# A nanobody against a Stenotrophomonas LexA family protein

A surface that mixes greasy and charged side chains poses a double problem: a binder must cover the nonpolar atoms while finding partners for the polar groups it shields from water. The site on this LexA family protein from Stenotrophomonas, possibly a single domain, combined methionines and prolines with acidic and polar loops. All structures and effects described here were computed, and none rests on a binding measurement.

Target sequence: LEDVYERLGGPLLVVDRSISPRPGHTVVALWEGGFVCKKLYMRNNCMVLASGSGYPSIVVPEDVELEIWGVVRWSITQHL

Starting nanobody: EVQLVESGGGLVQAGGSLRLSCVASGITLSTSAMAWYRQPPGNERDWVATIFYEMTDYADSVKGRFTVSRDNAKNTLYLQMNSLEPEDTATYYCWDRRNKIWGQGTLVTVSS

Predicted structure:
């Protein structure tokens, strides 16, 4: 996913803002002043925004509020 | 004013069950990361369980015995405690991560 994003400037995301996130959902969240698109998990009392390409996951500190903008239903990837 | 009020504590025999409630006022629980902590007598406050949306997580010592849940219509956080052990004796507090507010606590005593 990360490799495709860099080559294509990222996929188009179809985001549902009406549903509650579940473990493993891909979400659009506000992190450090910008939006990120990552899989959302909870582990050891921390929110985790997981990367799929070998980069480290973002572990949200216990005292930081994570704002979820919406849940990604579809991504549309241009291959050529 | 934001308030969290715990209830449901009491004396129970080992192996028993209790359900704790935490009613919130002045805030909406549905989007906050809410947690239960407990403070055993003479010890520090320990994390027990957290709920954020439909995601839950538990301390190893309570996994499989305790269940955290939320009723958004009643703005209430719950902790269902089953198979209680004397080591679960503590004052239980709810915690709102967004507003950084604790409840007053509810005492649970588990007798052997």
């Amino acid at each position: 996913l990360e490799d495709v994003y860099e080559r294509l400037g990222g996929p188009l995301l179809v985001v549902d803002r009406s549903i509650s996130p579940r473990p493993g959902h891909t979400v659009v969240a506000l992190w450090e002043g910008g939006f990120v698109c990552k899989k959302l998990y909870m582990r050891n009392n921390c929110m985790v925004l997981a990367s799929g390409s070998g980069y480290p996951s973002i572990v949200v500190p216990e005292d930081v509020e994570l704002e979820i903008w919406g849940v990604v239903r579809w991504s549309i990837t241009q291959h050529l | 004013e934001v308030q969290l009020v715990e209830s449901g504590g009491g004396l129970v025999q080992a192996g028993g069950s209790l359900r704790l409630s935490c009613v919130a006022s002045g805030i909406t629980l549905s989007t906050s990361a809410m947690a239960w902590y407990r403070q055993p007598p003479g010890n520090e406050r320990d994390w027990v369980a957290t709920i954020f949306y439909e995601m839950t997580d538990y301390a190893d010592s309570v996994k499989g015995r305790f269940t955290v849940s939320r009723d958004n219509a009643k703005n209430t956080l719950y902790l269902q405690m089953n198979s209680l052990e004397p080591e679960d004796t503590a004052t239980y507090y709810c915690w709102d991560r967004r507003n950084k507010i604790w409840g007053q606590g509810t005492l649970v005593t588990v007798s052997s």

Numbering runs sequentially along each chain and follows no antibody scheme. Every change was in the nanobody, and each mutant was built on and compared with the current lead, initially the starting design.

## Arg97Tyr

Arg97, in CDR3, hydrogen-bonded to the target's Asn45 and to the backbone at Asn45 and Glu62, and lay against Glu62. Tyrosine there was predicted to weaken binding greatly. No reliable binding arrangement emerged, perhaps because one hydroxyl could not replace arginine's several hydrogen-bond donors.

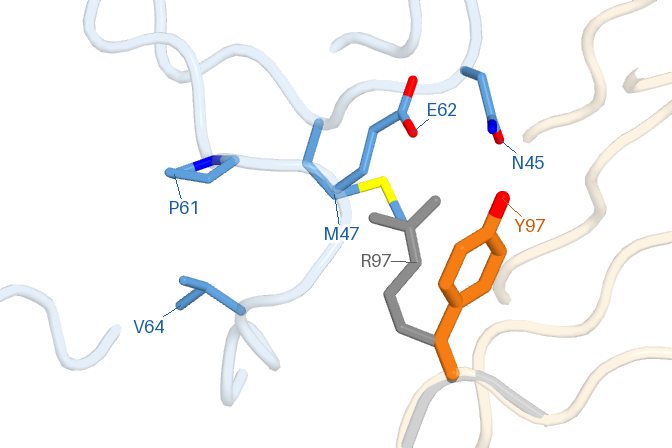
Arg97Tyr laid onto the earlier pose near target Asn45 and Glu62, with the old side chain gray, the new one orange and target residues blue. The close-ups each come from a single predicted structure, whose polar contacts are dashed; some don't hold up in repeat predictions, and the text doesn't count them.

## Thr56Ile

Thr56, in CDR2, only grazed target Met42. The isoleucine mutant was far superior by the score and became the current lead. Ile56 made equally little contact, but nanobody Ala33 and Phe52 now met target Glu65, Ala33 also through a backbone hydrogen bond, while Met55 left target Tyr41. The benefit was probably indirect, through the seating of the loops.

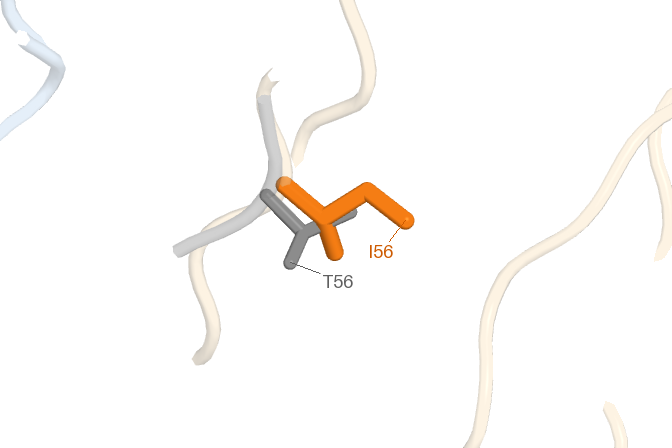
Thr56Ile, with no target residue close enough to draw.

## Ser32Ala, Met55Leu and Arg98Met

Ser32, in CDR1, brushed target Glu65, with which Arg98, in CDR3, formed a salt bridge. Met55, in CDR2, rested on target Arg22, Pro23, Leu40, Met42 and Met47. Together the changes were predicted to impair binding severely. The complex could not be modelled with confidence; losing the charge pair was a plausible cause, though no change was isolated.

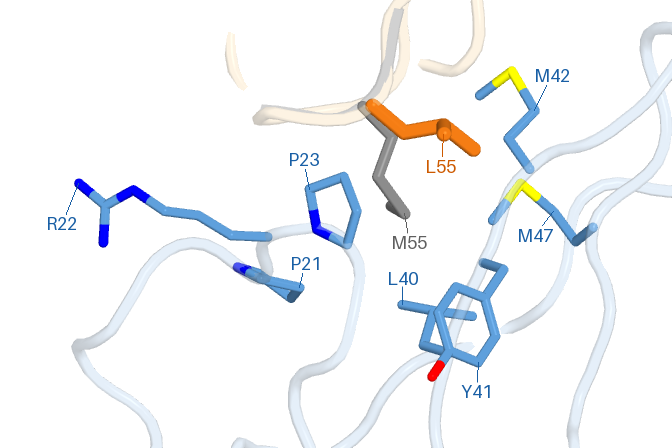
Met55Leu laid onto the earlier pose near target Pro23, Leu40, Met42 and Met47.

## Ser32Tyr, Asp57Tyr and Arg98Thr

Ser32 and Arg98 both faced target Glu65, while Asp57, in CDR2, touched target Met42 and hydrogen-bonded to the backbone at Asn44 and Asn45. This mutant was far inferior by the score. Its placement was uncertain, and crowding by the new rings or the loss of polar bonds could each have contributed.

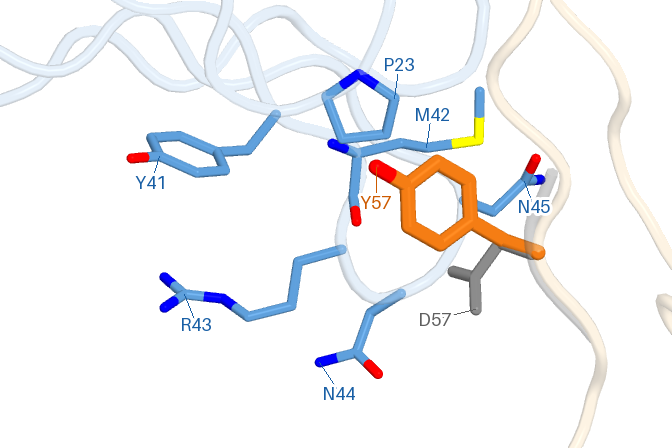
Asp57Tyr laid onto the earlier pose near target Met42, Asn44 and Asn45.

## Arg98Val

Here Arg98, the salt-bridge partner of target Glu65, was replaced alone. Predicted binding weakened sharply. Valine still touched Glu65 but could not pair with its charge. Nanobody Ala33 also lost Glu65, and Tyr37 its hydrogen bond to target Asn45, suggesting that arginine helped position the wider interface.

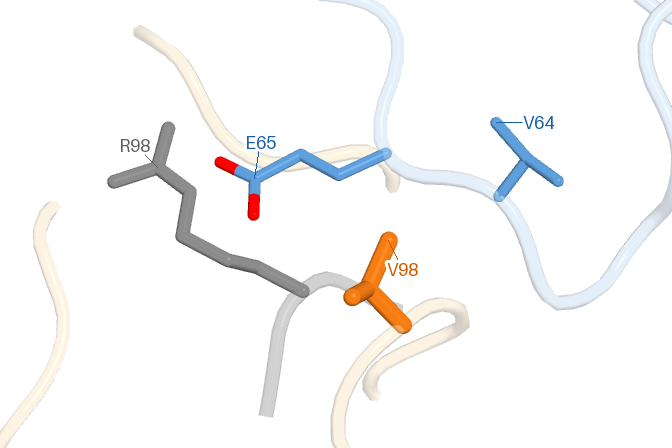
Arg98Val beside target Val64 and Glu65.

## Ile56Leu

Ile56, in marginal contact with target Met42, was exchanged for its isomer. The mutant was inferior by the score. Leucine had no lasting target contact, and neighboring Met55 came away from Met42. Since isoleucine outperformed both threonine and leucine, nonpolar character and branching near the backbone may both have mattered.

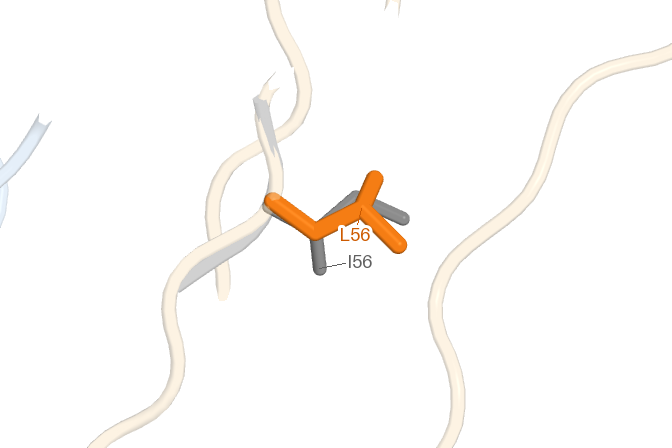
Ile56Leu, with no target residue within drawing range.

## Phe52Ala

The ring of Phe52, in CDR2, covered target Met47, Glu65 and Ile68. Trimming it to alanine was predicted to impair binding greatly. The methyl group scarcely reached target Met42 and Met47, and Ala33 lost Glu65. Nanobody Tyr53 gained contact with Met47, and Asp96 no longer lay near the like-charged Glu65, but neither apparently made up for the missing nonpolar surface.

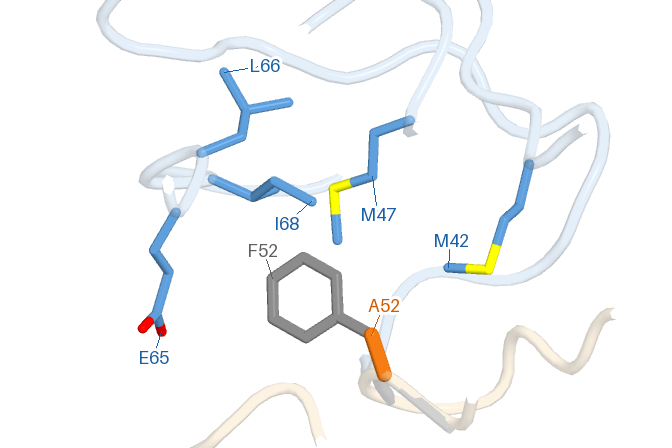
Phe52Ala near target Met47, Glu65 and Ile68.

## Thr50Val

Thr50, in CDR2, lay against target Met42 and hydrogen-bonded to Asn45. Despite its similar shape, valine was predicted to weaken binding substantially. It touched both residues but had no hydroxyl to offer, probably leaving Asn45 short of a partner. Nanobody Asp57 and Glu54 also lost hydrogen bonds to the target backbone, at Asn45 and Pro21 respectively.

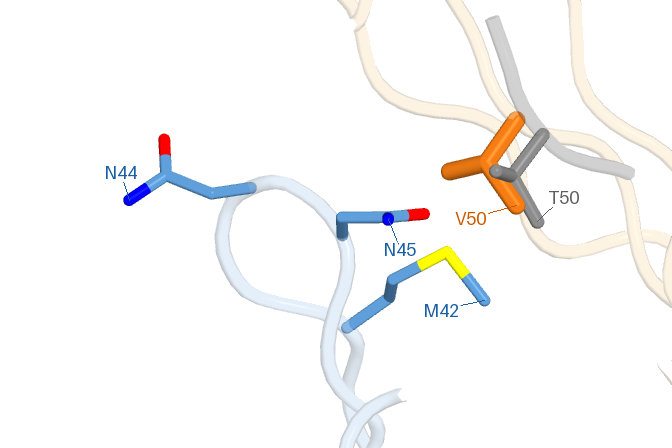
Thr50Val beside target Met42, Asn44 and Asn45.

## Tyr53Leu

Tyr53, in CDR2, rested against target Ser20, Pro21 and Ile68. By the score, the leucine mutant was far inferior. It yielded no dependable pose. Aromatic rings often stack well on proline, and leucine may have lacked the necessary flat face.

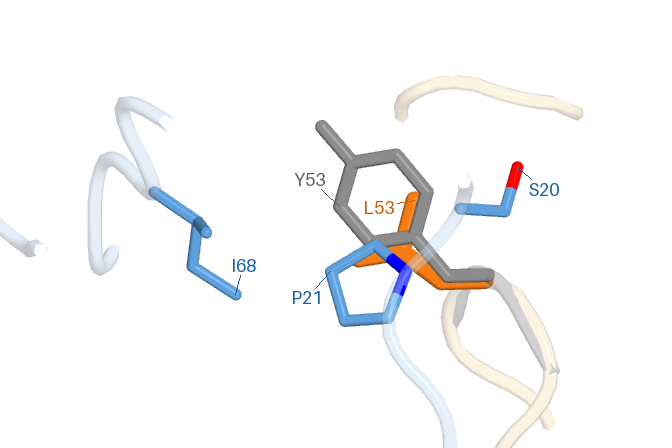
Tyr53Leu laid onto the earlier pose near target Ser20, Pro21 and Ile68.

## Arg97Ile

In the current lead, Arg97 hydrogen-bonded to target Asn45 and Glu62 and ran along the loop from Glu62 to Glu65. Isoleucine brought a large predicted impairment of binding. As with tyrosine, no convincing complex resulted, consistent with a need for arginine's reach and multiple donors.

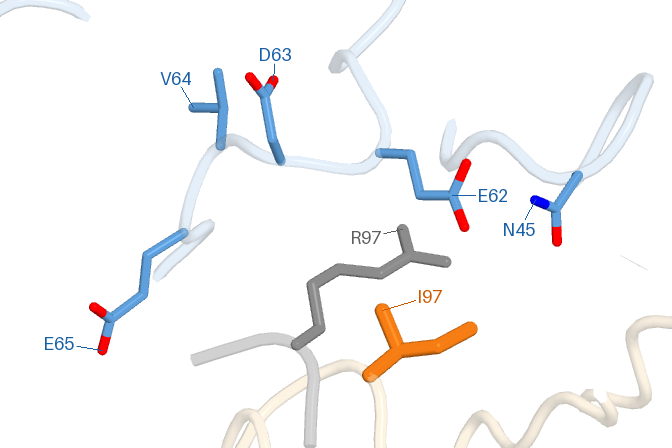
Arg97Ile beside target Asn45 and the loop from Glu62 to Glu65.

## Trp95Gly

Trp95, in CDR3, had no persistent contact with the target. Its replacement by glycine was predicted to weaken binding greatly. Glycine made no contact either, yet Ala33 lost target Glu65 and Tyr37 its hydrogen bond to target Asn45. The large ring may have braced the binding surface, whereas glycine allowed it to flex.

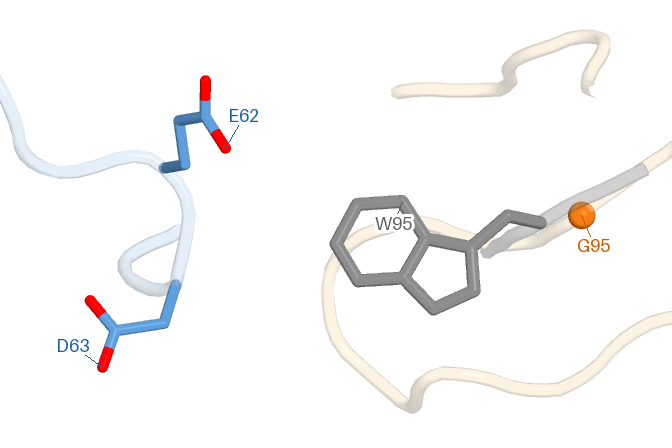
Trp95Gly near target Glu62 and Asp63.

## Met34Ile

Met34, in CDR1, likewise made no steady target contact. The isoleucine mutant was superior by the score and became the current lead, retaining Ile56. Ile34 also stayed clear of the target, so the contacts did not explain the gain.

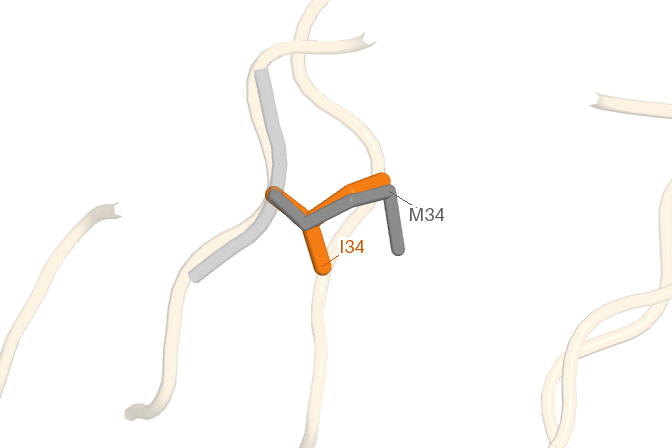
Met34Ile, with no target residue near enough to show.

## Arg98Ala

Arg98 still formed its salt bridge with target Glu65. With alanine in its place, predicted binding was much weaker. Ala98 touched Glu65, but Ala33 and Phe52 no longer did. Asp57 gained contact with target Arg43, and Arg97 with target Met47 and the Pro61 backbone, evidently without compensating. As with valine, the missing charge and length were likely causes.

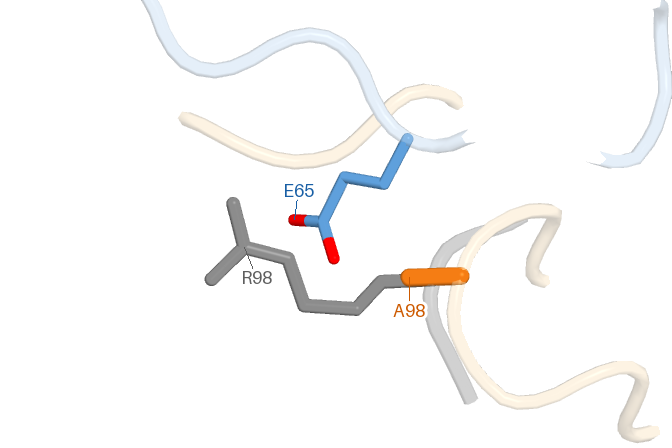
Arg98Ala beside target Glu65.

## Thr31Arg, Phe52Leu and Arg97Lys

Thr31, in CDR1, skimmed target Glu65; Phe52 covered target Met47, Glu65, Leu66 and Ile68; and Arg97 held target Asn45 and the acidic loop. The combination was far inferior by the score and could not be placed reliably. Lysine kept the charge without arginine's flat array of donors, but the other changes could equally have been responsible.

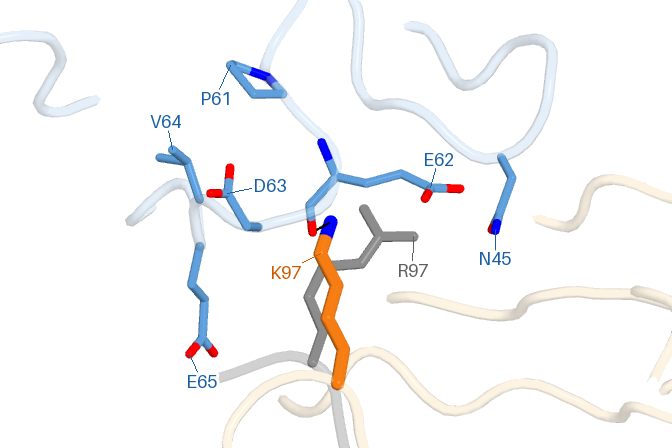
Arg97Lys near target Asn45, Glu62, Asp63 and Glu65.

## Thr28Ile, Ile34Val and Met55Leu

Thr28 and Ile34, both in CDR1, made no sustained target contact, while Met55 now lay on target Arg22, Pro23, Leu40 and Met47. The changes were together predicted to strengthen binding, and all passed into the current lead. Ile28 and Val34 remained out of contact, whereas Leu55 kept methionine's partners and added target Pro21, Tyr41 and Met42. Fuller packing may have helped, although credit could not be assigned. Leucine's acceptance here suggested that its earlier pairing with Ser32Ala and Arg98Met had suffered from those companions.

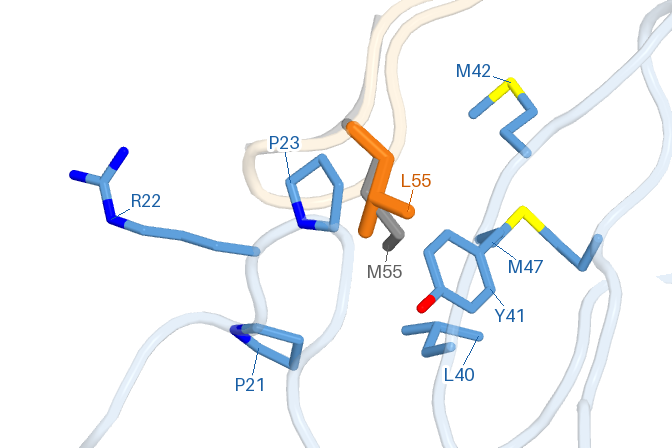
Met55Leu among target Pro21, Pro23, Leu40, Tyr41, Met42 and Met47.

## Ser32Met, Glu54His and Arg98Leu

Ser32 brushed target Glu65, and Arg98 now lay against it without a salt bridge. Glu54, in CDR2, touched target Arg22, hydrogen-bonded to Ser20 and paired backbones with Pro21. This set was predicted to impair binding severely. No trustworthy pose remained. Lost charge complementarity on both sides of the site was a possible reason, but the effects could not be separated.

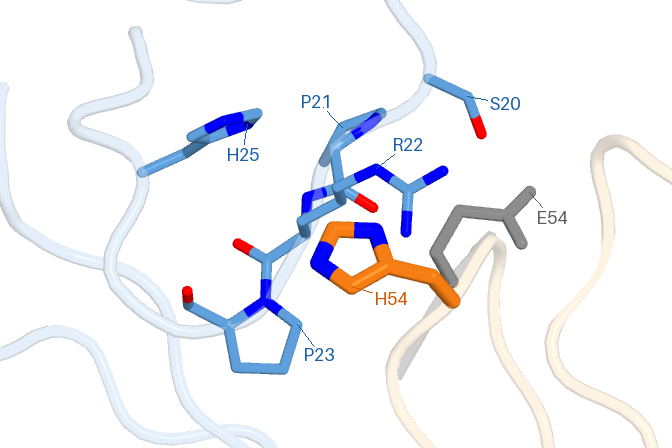
Glu54His laid onto the earlier pose near target Ser20, Pro21 and Arg22.

## The resulting design

The best design carried Thr28Ile, Met34Val, Met55Leu and Thr56Ile. It was far superior to the start by the score, and its interface was modelled with confidence.

Final nanobody: EVQLVESGGGLVQAGGSLRLSCVASGIILSTSAVAWYRQPPGNERDWVATIFYELIDYADSVKGRFTVSRDNAKNTLYLQMNSLEPEDTATYYCWDRRNKIWGQGTLVTVSS

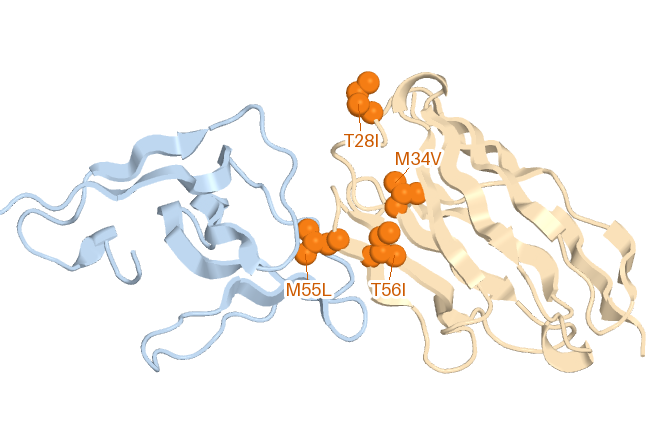
The final complex, with the target pale blue, the nanobody pale orange and the side chains that differ from the start as orange spheres.

## What the target asked of a binder

The predictions favored nonpolar cover from CDR2: aromatic rings at 52 and 53 over target Met47, Ile68 and Pro21, and leucine or methionine at 55 against target Pro23 and Leu40. Around target Asn45 they favored hydrogen bonding, supplied by Thr50 and Arg97 together with Asp57 and the framework's Tyr37 and Trp47. Arginine was preferred at both 97 and 98 along the target's acidic loop, even though the Arg98 salt bridge was absent from the final model.

Positions with little direct contact also counted, with isoleucine preferred at 56, a branched nonpolar residue at 34 and tryptophan retained at 95. The changes to avoid, by these predictions, were shrinking the aromatic side chains, removing the hydroxyl at 50 and replacing either arginine with an uncharged residue.